# A minibinder against a RAMA domain-containing protein from Pseudonocardiaceae

Target sequence: MNQLDLADSDYDRVMLLARAWQVSGGEAVRRLLDHFVREVGTPAAGQEPADDGVPIYADYGGERVEARYHKATKRVDITSGVLAGRSYKSPSGAAMGVVQALNPNVHNNRNGWSFWFIAENGEALQTIRP

Starting binder: SPMSREDILANIFVGKILLEEIRAGNENARRVFREYRRKVFGPAREFGGSNDEEDAEEFLAILRRMLAAQ

Structure prediction before any mutation:
């Protein structure tokens, strides 16, 4: 009885989720609204962390860059400053990305295992290298 | 043309839901996610994870980086 006109991309996303949940499109919309309410009403997080990762940092060019190192994937996700939100497949990739961004006029090749330090104890990331 | 900000945000929201479902063991969500990532990034895009959960995490990381570059 009720009708709703959706842009094609919105319709496709709703029906894709309906398939994932094995429910009707209407129920998928209801669940989407529930997800929205949970995200808005969540006091602390609101973040979408798969795992927390190990908090790490680097001091480069007088700036501290904070990130998270994920042991299972070796990925590094930048969490601070103008680079926040960038993700790299390795500590060395992240180090090169930081150097490229903060000082583009120099060679950016760096050993990420010695570039990054563990926030908890100040030791080089290499101490937990797999 | 580049993905719009609104499409990036919508893809992040859908991707977060699919990751939650993958972590909960929903086999339909694994299958749907594999189709969705091809639709969003094309069939040639490689993902480096060992499993669907890691690939979904990479999917979200890529989109968050695209959003930050806006």
């Amino acid at each position: 009885m009720n009708q709703l006109d959706l842009a094609d991309s919105d319709y496709d996303r709703v029906m894709l989720l309906a398939r994932a949940w094995q429910v009707s499109g209407g129920e998928a919309v209801r669940r989407l609204l529930d997800h929205f309410v949970r995200e808005v009403g969540t006091p602390a997080a609101g973040q979408e962390p798969a795992d927390d990762g190990v908090p790490i940092y680097a001091d480069y060019g007088g700036e501290r860059v904070e990130a998270r190192y994920h042991k299972a994937t070796k990925r590094v996700d930048i969490t601070s400053g103008v680079l926040a939100g960038r993700s790299y497949k390795s500590p060395s990739g992240a180090a090169m990305g930081v150097v490229q961004a903060l000082n583009p006029n120099v060679h950016n090749n760096r050993n990420g295992w010695s570039f990054w330090f563990i926030a908890e104890n100040g030791e080089a990331l290499q101490t937990i290298r797999p | 043309s580049p993905m719009s900000r609104e499409d990036i945000l919508a893809n992040i929201f859908v991707g977060k839901i699919l990751l939650e479902e993958i972590r909960a063991g929903n086999e339909n969500a694994r299958r749907v996610f594999r189709e969705y990532r091809r639709k969003v990034f094309g069939p040639a895009r490689e993902f480096g994870g060992s499993n669907d959960e890691e690939d979904a995490e990479e999917f979200l990381a890529i989109l968050r980086r695209m959003l930050a570059a806006q």

All structures and outcomes here were computed, and none has been confirmed by experiment.

## The first helix and its neighbours

The first step made the swaps E21Q+A68K in the starting binder, which served as the baseline until a better design replaced it. E21 had hydrogen-bonded to and packed against target W21, while A68 had no steady contact. With these swaps in the sequence, predicted affinity was lower. Q21 kept only the packing, and the binder shifted, losing salt bridges to target R38 and E39. Glutamine may be a poorer hydrogen-bond acceptor here, although A68K could have contributed.

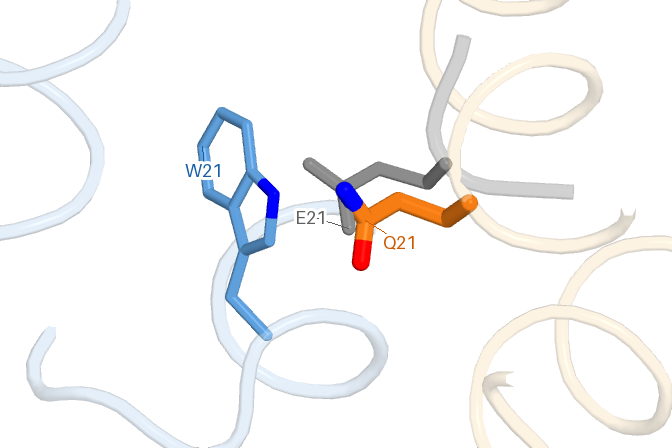
E21Q beside target W21, with the old side chain gray, the new one orange and the target's residues blue. Throughout, dashed lines are the polar contacts of just the one model drawn; the description keeps to bonds found in a majority of the models.

Next came V14T+E54D. V14 had rested against target R13 and L17, whereas E54 had no lasting contact. Owing to this pair, the modelled complex weakened greatly, and the binder could not be placed reliably. Threonine resembles valine in shape, but its hydroxyl may be costly to bury beside a leucine.

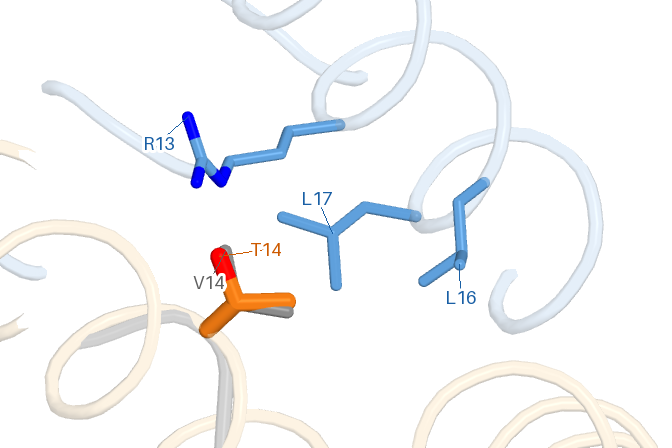
V14T laid onto the earlier pose, near target R13, L16 and L17.

In A10Y+E20A+Y36L, A10 had packed against target R13, E20 had paired with target R38, and Y36 had hydrogen-bonded to target R13 while touching L16. The combination was expected to weaken the complex. In a different pose, Y10 and L36 retained their packing partners, but the salt bridge and hydrogen bond were gone, plausibly at some cost.

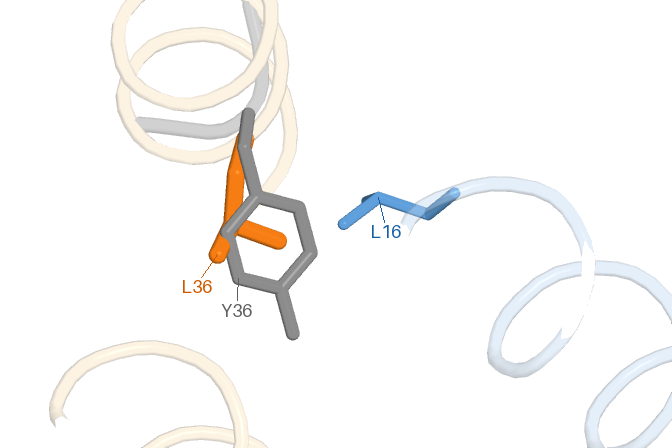
Y36L beside target L16, with the old binder laid onto the new pose.

L18M changed a leucine lying against target L16 and L17. Predicted binding stayed about level, and the baseline was kept. M18 reached target A20 instead, and binder Y36 lost its hydrogen bond to target R13. One flexible hydrophobic side chain apparently could stand in for another.

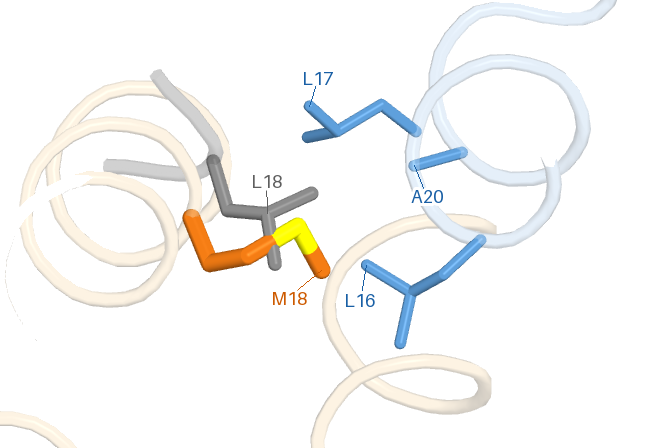
L18M among target L16, L17 and A20.

## The third helix and the main contact face

E57Y replaced a third-helix glutamate that had no steady partner on the target. The swap was estimated to boost binding, and it entered the baseline. The pose shifted and Y57 lay against target A84 and G85, so the ring may have added contact outside the main helical site.

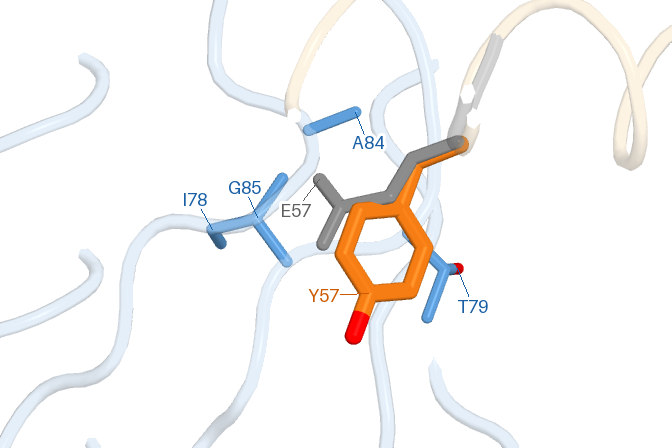
E57Y near target I78, T79, A84 and G85, with the old binder laid onto the new pose.

The following step was V32K+E53Y. V32 had packed against target L16, R19 and A20, while E53 had no regular contact. Predicted affinity worsened. Y53 reached target T79 and G85 in a shifted pose, but K32 brought a positive charge close to target R19, which lost its salt bridge with binder E35. Repulsion may have outweighed the added contacts.

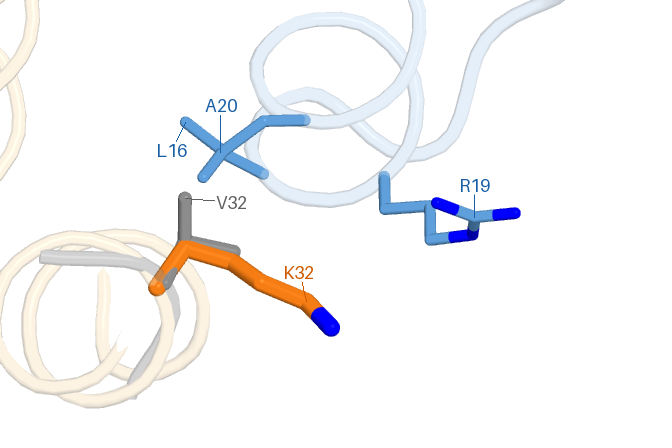
V32K beside target L16, R19 and A20, with the old binder laid onto the new pose.

L18S+E54K altered the leucine touching target L16 and L17, along with a glutamate lacking steady contacts. With both in place, predicted affinity was far lower, and no dependable pose emerged. Small, polar serine probably covered the target leucines poorly, though a role for E54K could not be excluded.

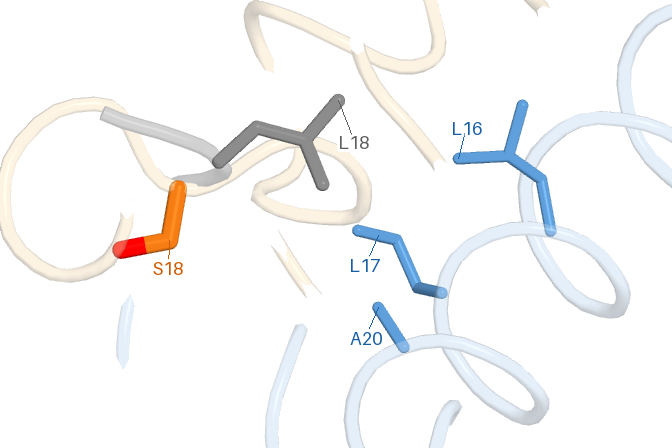
L18S laid onto the earlier pose, near target L16, L17 and A20.

E21D shortened the side chain that both hydrogen-bonded to and packed against target W21. Owing to this swap alone, the modelled complex weakened. D21 kept the hydrogen bond in a shifted pose but lost the packing. Since Q21 had kept only the packing, the position seemed to need both glutamate's length and its carboxylate.

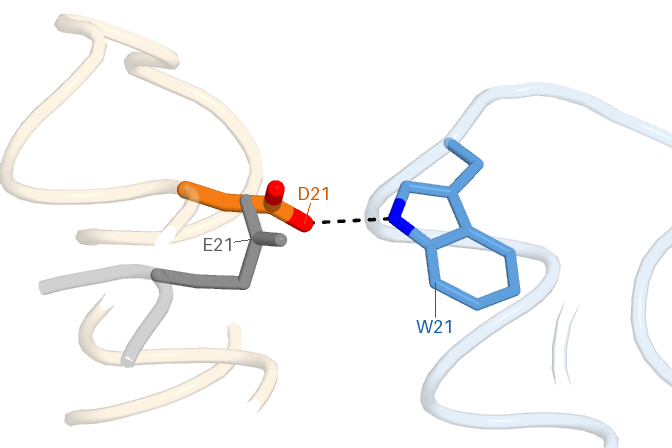
E21D beside target W21.

Y36L+Y57A replaced two tyrosines, the first touching target R13 and L16, the second target A84 and G85. The pair was expected to leave the complex about as strong, so the baseline stood. The binder shifted, with L36 touching only target L16 and A57 losing its contacts. Neither the hydrogen bond of Y36 nor the packing of Y57 appeared essential, which cast doubt on that packing as the reason E57Y had helped.

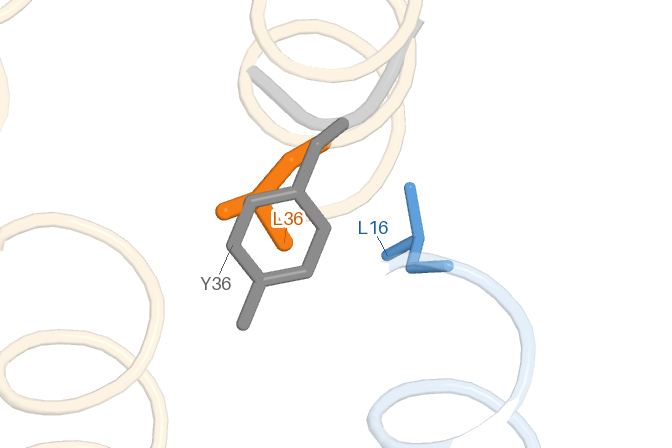
Y36L next to target L16, with the old binder laid onto the new pose.

## The second helix and the target's hydrophobic patch

In N28I+G49T, N28 had packed against target A20 and Q22 and hydrogen-bonded to the latter, while G49 lay in a loop without steady contact. Computed binding hardly moved, and neither swap was retained. I28 kept both packing partners in a shifted pose, suggesting that the hydrogen bond was dispensable.

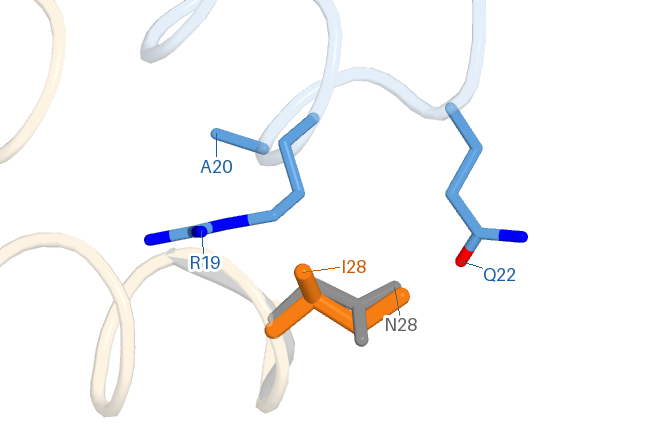
N28I near target R19, A20 and Q22, with the old binder laid onto the new pose.

L18F+V32A+Y57E changed the residues against target L16 and L17 (L18), L16, R19 and A20 (V32), and A84 and G85 (Y57). Together they were estimated to boost binding and formed the new baseline, with position 57 back to glutamate and out of contact. F18 covered the same leucines, while A32 no longer touched target R19. As the pose shifted, binder E35, Y36 and K39 gained packing against target L16, R13 and D12, respectively. A larger ring paired with a smaller neighbour may have let the second helix settle closer, but no swap was isolated.

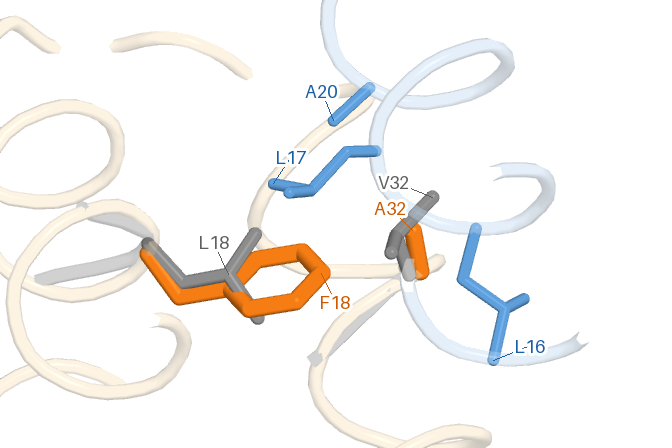
V32A and L18F against target L16, L17 and A20, with the old binder laid onto the new pose.

F13L+R64K followed. F13 had nestled among target L32, H35, F36 and E39, and R64 had no steady partner. Predicted affinity fell. L13 only grazed target H35, and binder K16 lost its salt bridge to target E39. Leucine was probably too small to fill the ring's place.

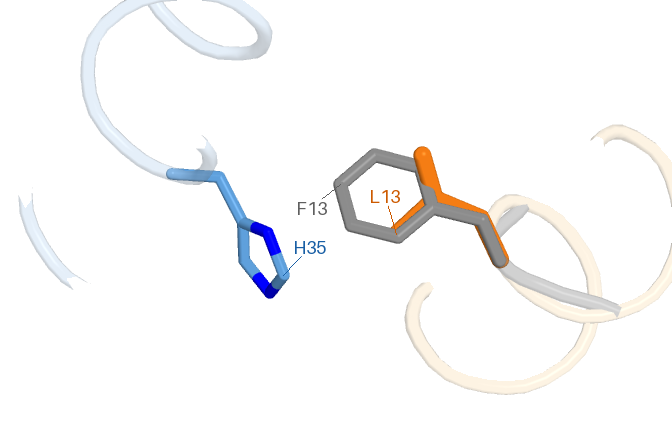
F13L beside target H35, with the old binder laid onto the new pose.

V14A+N28Q changed the valine against target R13 and L17 and the asparagine against target A20 and Q22. Once these were introduced, predicted affinity was much lower, with no trustworthy pose. Because position 28 had tolerated isoleucine, lost bulk at position 14 was the likelier cause.

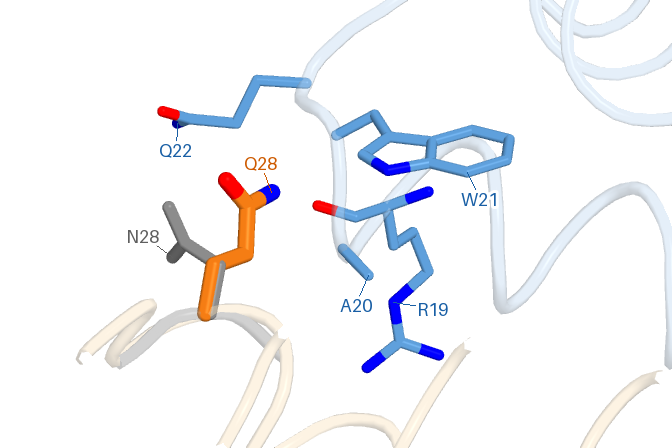
N28Q laid onto the earlier pose, near target R19, A20, W21 and Q22.

In A29I+E35Q, A29 had only brushed target A20, whereas E35 had packed against target L16 and formed a salt bridge with R19. The pair greatly weakened the modelled complex, leaving the binder's position uncertain. Isoleucine may have crowded a tight space, glutamine could not supply the charge, or both mattered.

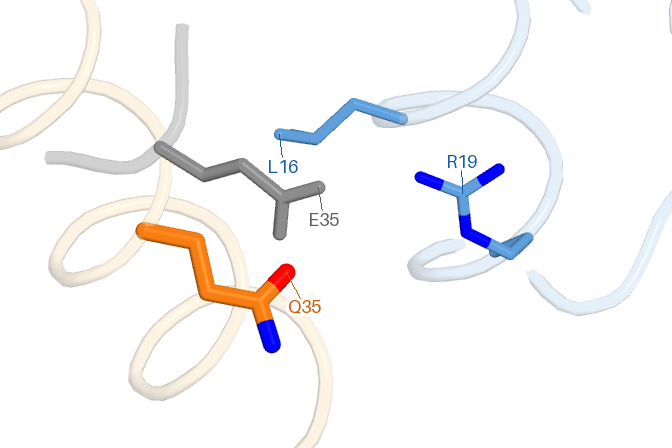
E35Q near target L16 and R19.

## Around target R13, H35 and beyond

V14L+E20A+R64L involved the valine against target R13 and L17, a glutamate that in this baseline just skimmed target H35, and an arginine without steady contact. These swaps were expected to weaken the complex severely. The pose shifted, L14 touched only target R13, and binder D7, A10 and N11 all lost contact with that arginine. The longer leucine may have pried the start of the first helix away.

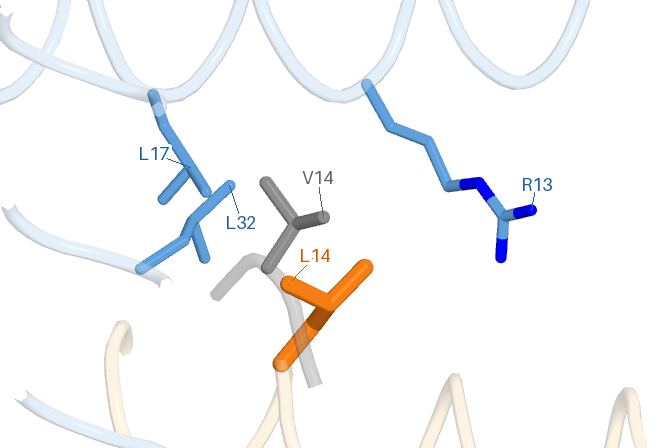
V14L among target R13, L17 and L32.

F13H+Y36R replaced the ring among target L32, H35, F36 and E39 and the ring against target R13 and L16. Computed binding dropped sharply, and no convincing pose was found. Histidine is smaller and more polar than phenylalanine, and R36 might have repelled target R13.

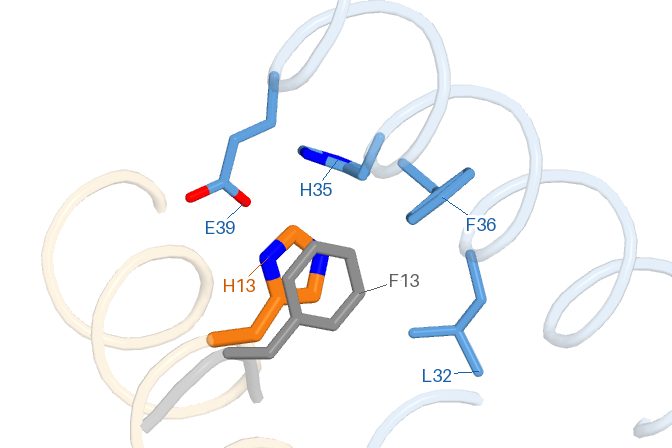
F13H laid onto the earlier pose, among target L32, H35, F36 and E39.

F13R+N26D changed the same phenylalanine and a loop asparagine hydrogen-bonded to the backbone of target A20. The pair was estimated to diminish binding greatly, again without a reliable pose. Arginine probably suited the largely hydrophobic pocket poorly, and aspartate could not donate a side-chain hydrogen bond as asparagine can.

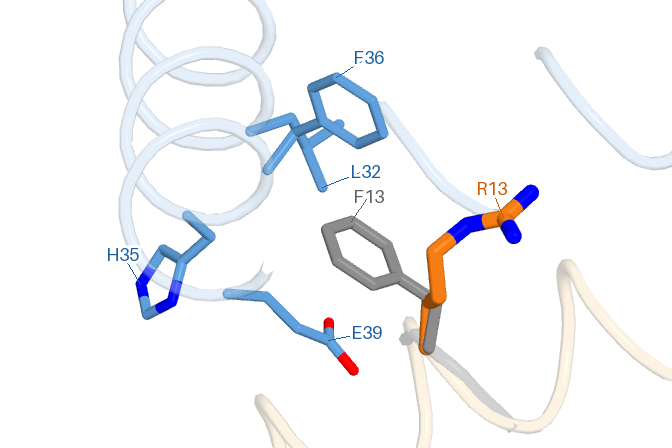
F13R laid onto the earlier pose, among target L32, H35, F36 and E39.

E53K+R64Y changed two third-helix residues, neither in steady contact with the target. Predicted affinity improved, and both swaps joined the baseline. The pose shifted, but neither new side chain found a lasting partner, so the contacts did not explain the gain.

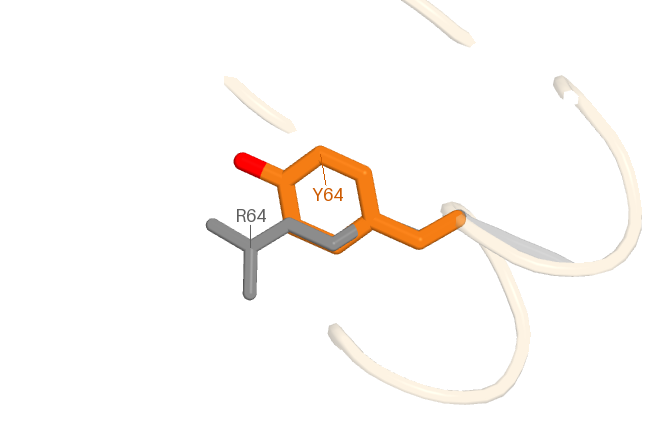
R64Y with the old binder laid onto the new pose and no target residue close enough to be drawn.

## What the predictions favor

The best design carried L18F+V32A+E53K+R64Y. It was predicted to bind far better than the starting binder, with a confidently modelled interface.

Final binder: SPMSREDILANIFVGKIFLEEIRAGNENARRAFREYRRKVFGPAREFGGSNDKEDAEEFLAILYRMLAAQ

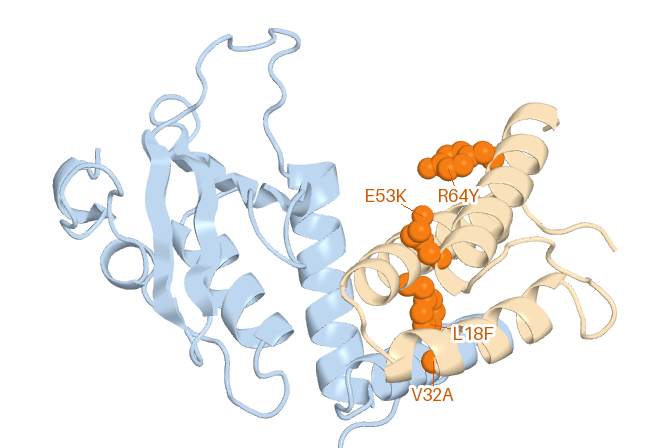
The final complex, with the target pale blue, the binder pale orange and side chains that differ from the start as orange spheres.

Most swaps were tested in groups, so preferences at single positions remain inferences. The predictions favor a hydrophobic centre on the binder's first helix: F13 against target L32, H35 and F36, V14 against target R13 and L17, and a large nonpolar residue at 18 over target L16 and L17. I17, never varied, also packed in this region. Phenylalanine at 18 did well alongside a small alanine at 32.

Around that centre, the predictions favor glutamate at binder position 21 for target W21 and complementary charges at the rim, where binder D7, K16, E20, E35 and K39 paired with target R13, E39, R38, R19 and D12, respectively. Binder positions 28 and 36 tolerated aliphatic replacements, and the third helix needed no steady target contact. The changes to avoid appear to be smaller or polar residues at 13, small polar ones at 18, departures from valine's size or nonpolar character at 14, and positive charge beside target R19.